The target was a glutaredoxin-like protein from the fungal group sordariomyceta, possibly a single domain of it.

Target sequence: MRASSHLLQQACRITLFTRENCGLCTRAKSALSAVWDSRPFEYREVDIVKPEARRWRDLYDFDVPVAHISKTGAPEEDPKLASAAVKLMHRFTPEDVKAKMDAVEATPLKP

Starting nanobody: EVQLVESGGGLVQAGGSLRLSCVASGIDSGLDFVAWYRQPPGNERDWVATIKNDKTAYADSVKGRFTVSRDNAKNTLYLQMNSLEPEDTATYYCWDYERNIWGQGTLVTVSS

This is the structural model for those sequences.
């Protein structure tokens, strides 16, 4: 008996905080694209320049690209909780991303 | 300039089927890395399915019922939705990874 297909493990969500005209951001998107090829995830992108992203810009304006890694069922990203988020910043490789995905998938919800 | 336009949404009874289309205009190359998302009324936008080149992935809630596909000659992304359930009610959006653009959405309502 295969494990029931509707009980597949929770996929990760990766939220990339980025801006235009950012070479490191372009490289980060390349790394995430490479990860997707072997290990699909839900993807979200936040353009920190947009007005609705003001709180994120206050946090990450000088740090993009920043990637938050969470479970697909996790609550929406909240700037007030950013310090506790599982994240990668500035430069990261596909291997770095997979390691964070492993950590997130292995961690149960905190009480 | 580059636009994604979804169509094919509507009202359907539970157990029914719909096929959604997402047509890209203003683009010279095909859609390489594209996805469907949906936003149920009053809820967050959820991932549904992704296609990159010929590889596909699905959210657990739609696996086995939905099929994403692409017609490169028409720059069109499709979502075939079978065995629809009321929980599938949402506005469905297509999205292009490399260009980071969204369509305007097409509403699917599944009645019980």

The site spanned a target helix bearing K29, S33, W36 and D37, a loop around P40, and a strand from E42 to E45. The nanobody met it with all three CDR loops and part of its framework. Numbering is sequential along each chain and follows no antibody scheme. However believable, the structures and binding effects described here were computed, never measured.

## Trial 1: CDR1 and CDR2

D28S+G30S+K55R was predicted to strengthen binding and became the running best. Binder positions 28 and 30 made no lasting target contact before or after. R55 kept the lysine's contact with target W36 and its hydrogen bond to the D37 backbone, and also reached P40. Arginine's broader tip may explain the gain, though it was not tested alone.

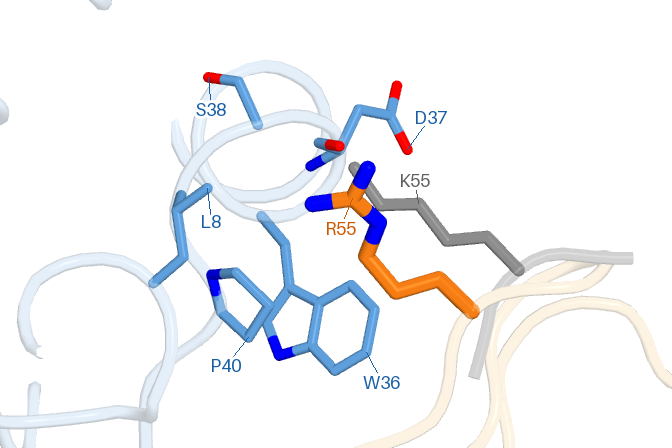
K55R with target W36, D37 and P40, showing the old side chain in gray, the new in orange and target residues in blue. Each close-up shows one of several predicted models, with close polar atoms joined by dashes; the discussion ignores those that don't recur across predictions.

## Trial 2: Position 33

F33I was predicted to weaken binding sharply. The CDR1 phenylalanine had rested against target S33 and W36, and the variant could not be placed reliably. Branched isoleucine probably covered this helix surface less well than a flat ring.

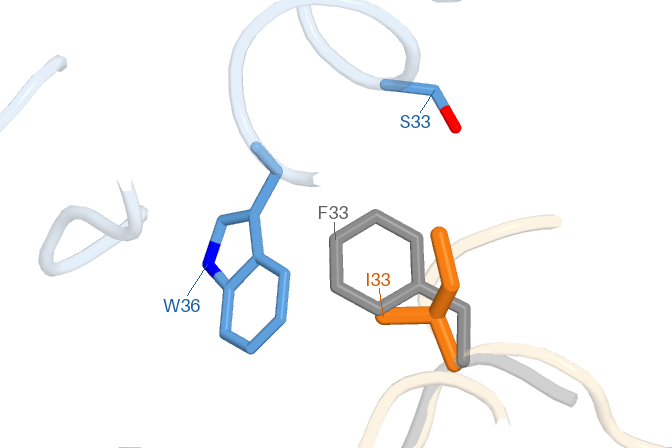
F33I overlaid on the earlier pose, with target S33 and W36.

## Trial 3: Positions 33 and 50

Much weaker binding was predicted for F33D+T50L. Both original residues had touched target W36, and no dependable complex emerged. Burying a carboxylate beside that indole could be costly, but the larger leucine may also have interfered.

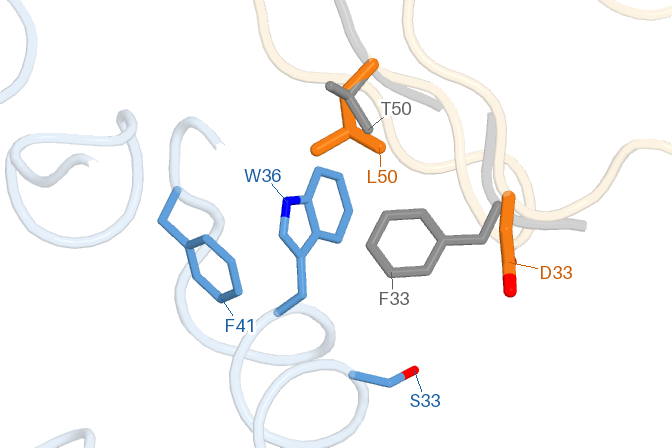
F33D+T50L overlaid on the earlier pose, with target S33, W36 and F41.

## Trial 4: CDR2 and CDR3

T50V+Y58N+Y97D was predicted to weaken binding greatly, leaving the binding mode uncertain. Binder T50 had touched target W36, and the Y58 backbone had bonded to target Q10. Y97 had lain against target K29 and Y43, hydrogen bonding with K29. Aspartate offers no comparable ring surface, although its share of the loss was unresolved.

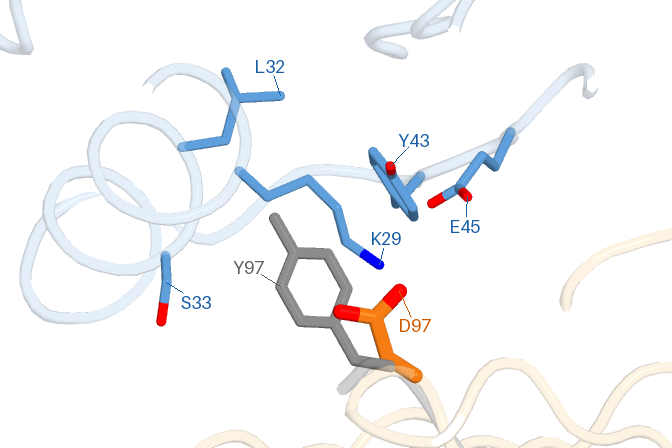
Y97D overlaid on the earlier pose, with target K29, L32 and Y43.

## Trial 5: Positions 57 and 98

With A57L+E98Y, binding was predicted to strengthen, and both replacements were carried forward. In CDR2, alanine had touched target W36, whereas leucine reached A11, P40 and F41, a nonpolar patch suited to it. In CDR3, a glutamate that only grazed target K29 became a tyrosine hydrogen bonded to target S33. Either or both could have helped.

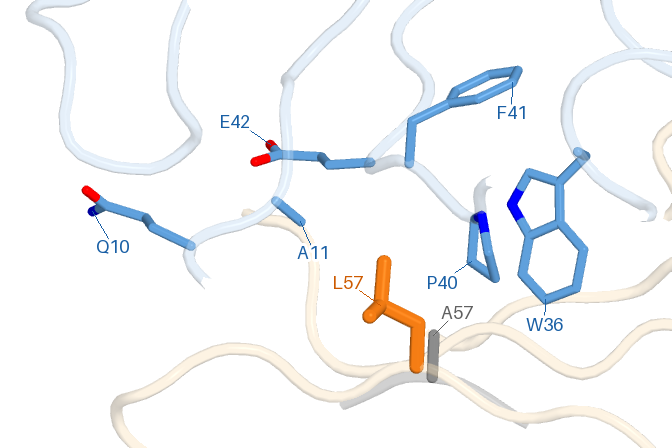
A57L with target A11, W36, P40 and F41.

## Trial 6: All three loops

The prediction for F33S+N53Q+N100S was far weaker binding, with no trustworthy placement. Binder F33 had covered target S33 and W36, N100 had bonded to target E45, and N53 had no regular partner. Losing the ring was a plausible cause, given trial 2, but the effects could not be separated.

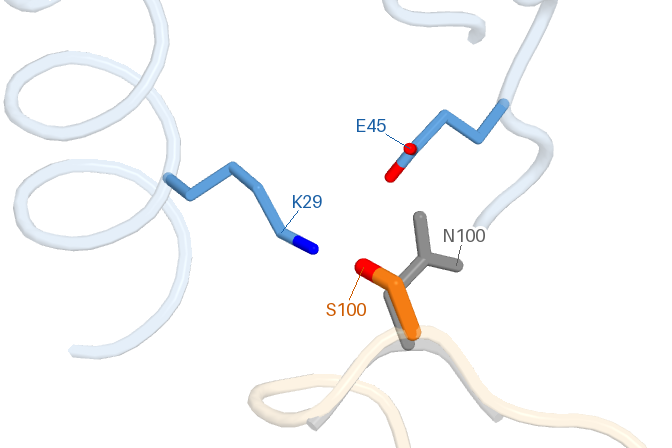
N100S overlaid on the earlier pose, with target K29 and E45.

## Trial 7: Positions 57 and 97

L57E+Y97P was predicted to weaken binding severely and gave no reliable complex. Glutamate would bring charge to the target's nonpolar A11, P40 and F41. Proline lacks both the aromatic ring that met target K29 and Y43 and a backbone NH, so either replacement could have been damaging.

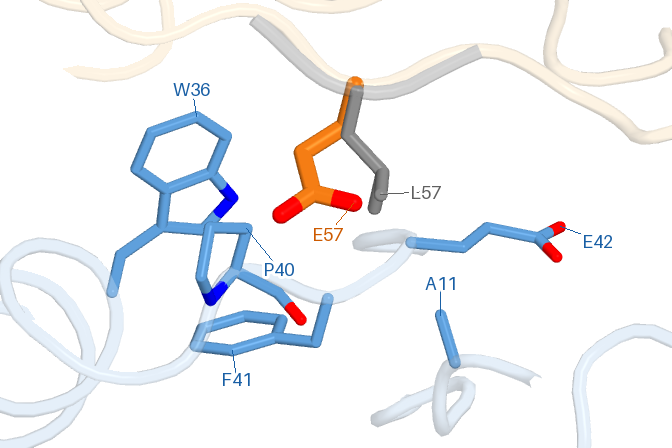
L57E overlaid on the earlier pose, with target A11, P40 and F41.

## Trial 8: CDR1 and CDR3

For F33M+Y97F+N100Y, predicted binding weakened markedly. M33 still touched target W36 but no longer S33. F97 kept its packing and the bond from its own backbone, but without a hydroxyl lost the bond to the target K29 backbone. Y100 leaned on target K29 and E45 instead of hydrogen bonding to E45.

Nearby, binder L57 gained contact with target W36 as R55 lost it, and K52 stopped packing against target D37. The missing hydrogen bonds may have contributed to the decline.

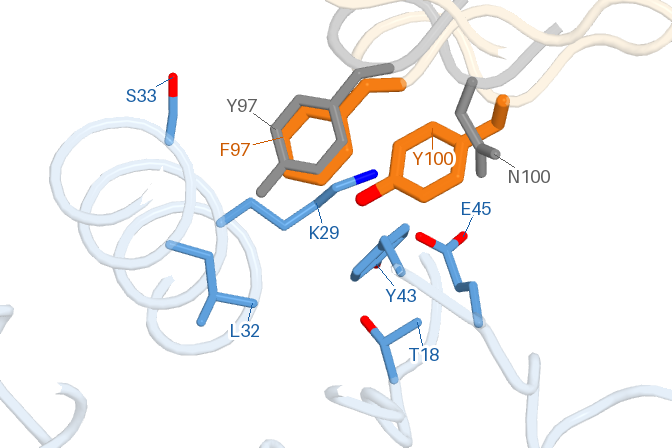
Y97F+N100Y with target K29, Y43 and E45.

## Trial 9: Positions 33, 57 and 97

F33H+L57W+Y97D was predicted to weaken binding substantially, and its contacts could not be assigned. A more polar ring beside target W36, extra bulk against P40 and F41, and the loss of tyrosine beside K29 and Y43 were all possible causes.

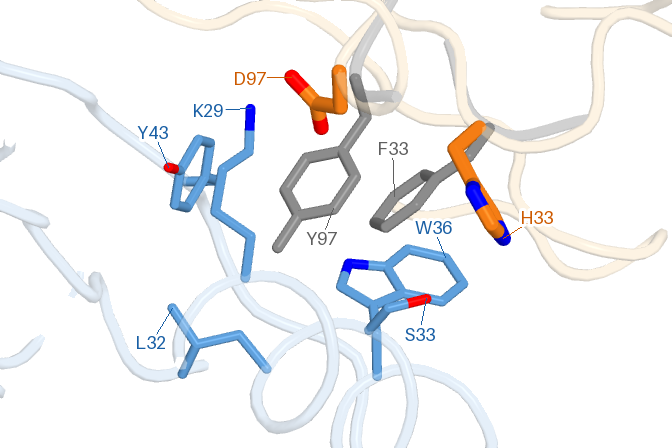
F33H+Y97D overlaid on the earlier pose, with target K29, S33, W36 and Y43.

## Trial 10: Position 97

On its own, Y97M was predicted to weaken binding greatly. Methionine still touched target Y43 but lost the packing and hydrogen bonds with K29. A new contact between binder W95 and target E45 did not compensate. Hydrophobic bulk alone therefore seemed insufficient here.

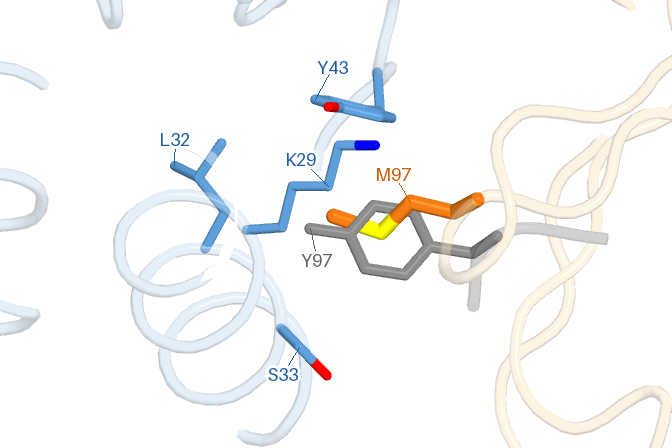
Y97M with target K29, L32, S33 and Y43.

## Trial 11: Position 100

N100S alone was predicted to strengthen binding and joined the running best. Asparagine had hydrogen bonded only to target E45, while serine bonded to both K29 and E45, and binder W95 gained contact with E45. The compact hydroxyl apparently fitted well between the opposite charges. This suggested that the other replacements had driven the loss in trial 6.

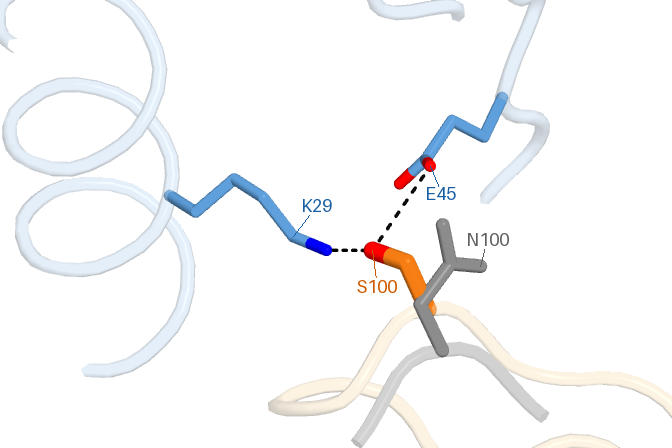
N100S with target K29 and E45.

## Trial 12: Position 52

A large weakening of binding was predicted for K52F, with no credible pose. The CDR2 lysine had hydrogen bonded to the side chain and backbone of target S33, lain along W36 and D37, and formed a salt bridge with D37. Phenylalanine can supply none of those polar interactions, which probably explained the loss.

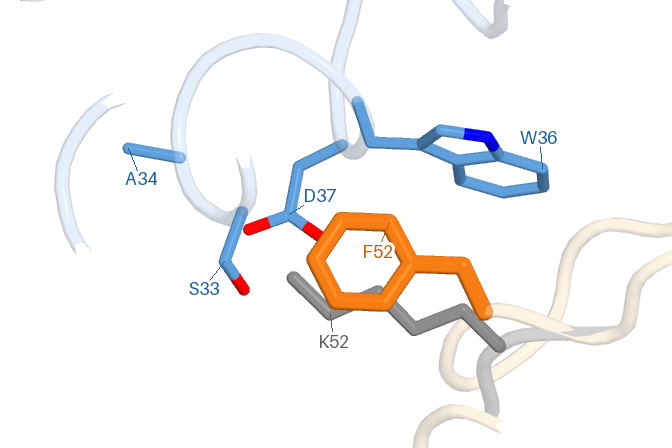
K52F overlaid on the earlier pose, with target S33, W36 and D37.

## Trial 13: Position 33 revisited

F33I, now made in the updated running best, was again predicted to weaken binding sharply. This time the contacts could be read: isoleucine touched target S33 but not W36, and binder Y98 lost its packing against S33. That supported the idea that the phenyl ring spanned both helix residues.

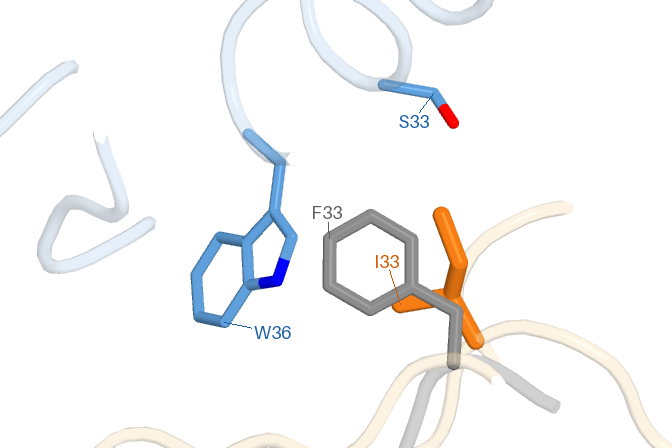
F33I with target S33 and W36.

## Trial 14: Positions 50 and 52

T50I+K52N was predicted to weaken binding heavily, and no settled pose resulted. Both original residues had touched target W36. Short, neutral asparagine could not preserve the salt bridge to target D37, a likely cost, although the isoleucine's effect was unknown.

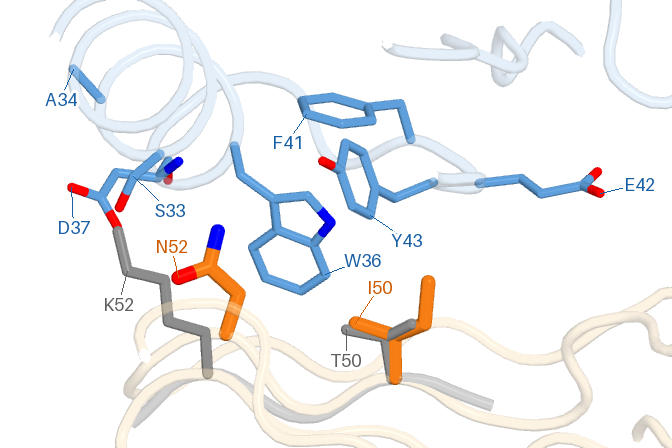
T50I+K52N overlaid on the earlier pose, with target S33, W36, D37 and Y43.

## Trial 15: Positions 52, 97 and 100

Binding was predicted to weaken greatly with K52R+Y97F+S100D. Arginine kept the salt bridge to target D37 and the bond to the S33 backbone, but lost the bond to the S33 side chain. F97 again lacked the bond to the target K29 backbone. D100 traded serine's hydrogen bonds for a negative charge near target E45, and binder W95 lost contact with E45. Repulsion and lost bonds plausibly acted together.

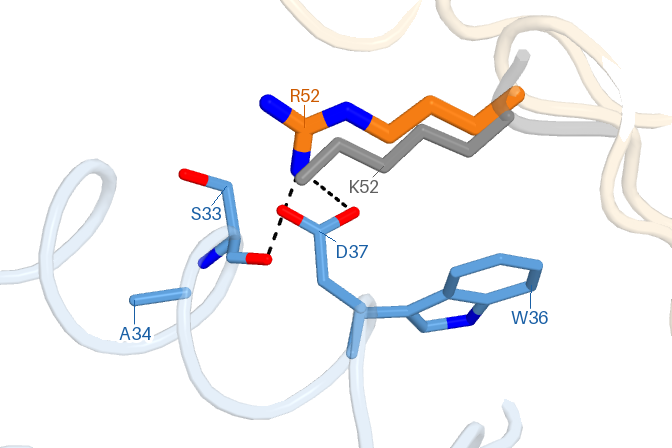
K52R with target S33, W36 and D37.

## Trial 16: Positions 50 and 95

T50I+W95N gave much weaker predicted binding. Isoleucine kept contact with target W36 and added E42 and Y43, while N95 lost the tryptophan's contact with target E45. Binder D46 gained a salt bridge to target R44 but also approached the like-charged E42. Removing the large indole may have outweighed the added contacts, or isoleucine may itself have fitted poorly.

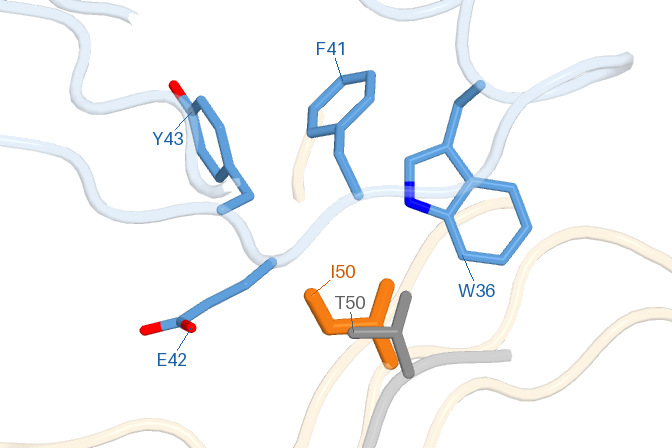
T50I with target W36, F41, E42 and Y43.

## Trial 17: Position 97 revisited

Y97K was predicted to weaken binding steeply, leaving no convincing arrangement. It removed the ring that had met target K29 and Y43, and would put a positive charge beside K29. Both effects were probably unfavorable.

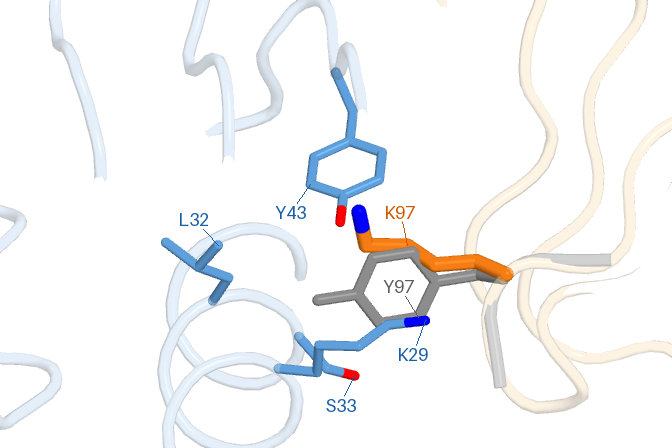
Y97K overlaid on the earlier pose, with target K29 and Y43.

## Trial 18: Positions 33 and 97

Far weaker binding was predicted for F33E+Y97D, which could not be positioned with confidence. Carboxylates replaced the rings that had covered target S33 and W36, and K29 and Y43. Any attraction between D97 and target K29 was apparently too little to make up for them.

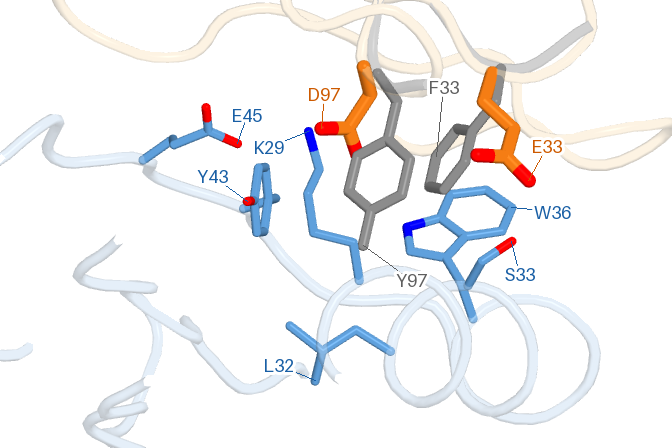
F33E+Y97D overlaid on the earlier pose, with target K29, S33, W36 and Y43.

## Trial 19: Position 56

T56Q was predicted to leave binding essentially unchanged and was not kept. Both threonine and glutamine only brushed target W36, consistent with a peripheral CDR2 position.

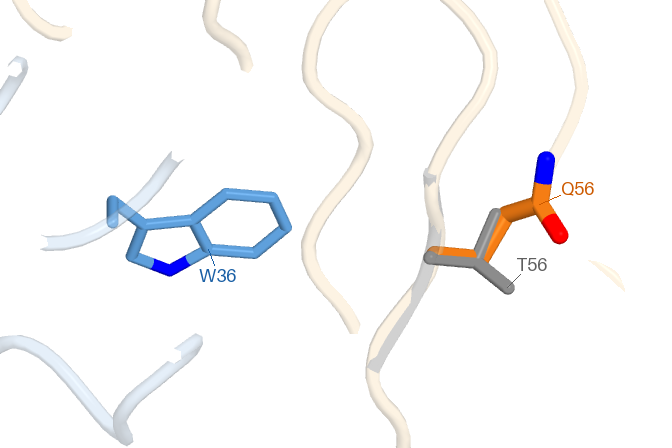
T56Q with target W36.

## The final design and what the target favors

The best design came from trial 11 and carried D28S+G30S+K55R+A57L+E98Y+N100S. Together these replacements were predicted to strengthen binding greatly over the start, with a confidently modelled interface.

Final nanobody: EVQLVESGGGLVQAGGSLRLSCVASGISSSLDFVAWYRQPPGNERDWVATIKNDRTLYADSVKGRFTVSRDNAKNTLYLQMNSLEPEDTATYYCWDYYRSIWGQGTLVTVSS

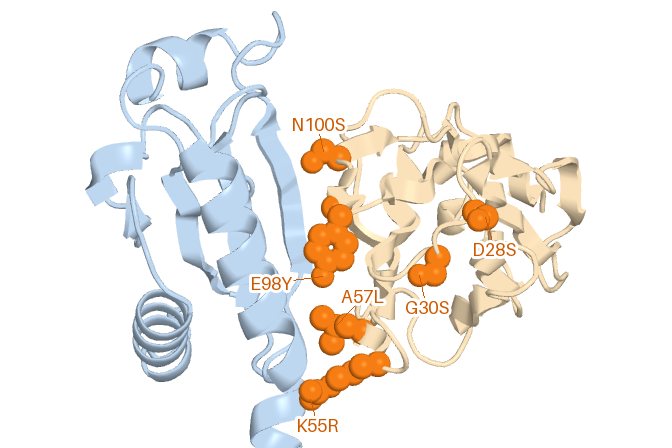
The final complex, with the target pale blue, the binder pale orange and side chains that differ from the start as orange spheres.

The predictions favored three binder anchors, each supported by single replacements: a phenyl ring at 33 across target S33 and W36, a lysine at 52 pairing with target D37 and bonding to S33, and a tyrosine at 97 combining packing on target K29 and Y43 with hydrogen bonds to K29. At 100, a small serine bridging target K29 and E45 was preferred to asparagine.

Arginine at 55, nonpolar leucine at 57 and hydrogen-bonding tyrosine at 98 were favored only as parts of combinations, and the case for keeping T50 and W95 was similarly indirect. The framework contacts of Y37 and W47 with the target strand went untested, as did the acidic E44 and D46 near target E76.

The predictions argued most clearly against giving up the rings at 33 and 97 or the charge and hydrogen bonds at 52. With less certainty, since these came in combinations, they also disfavored acidic side chains facing target W36, the P40 and F41 patch, or E45.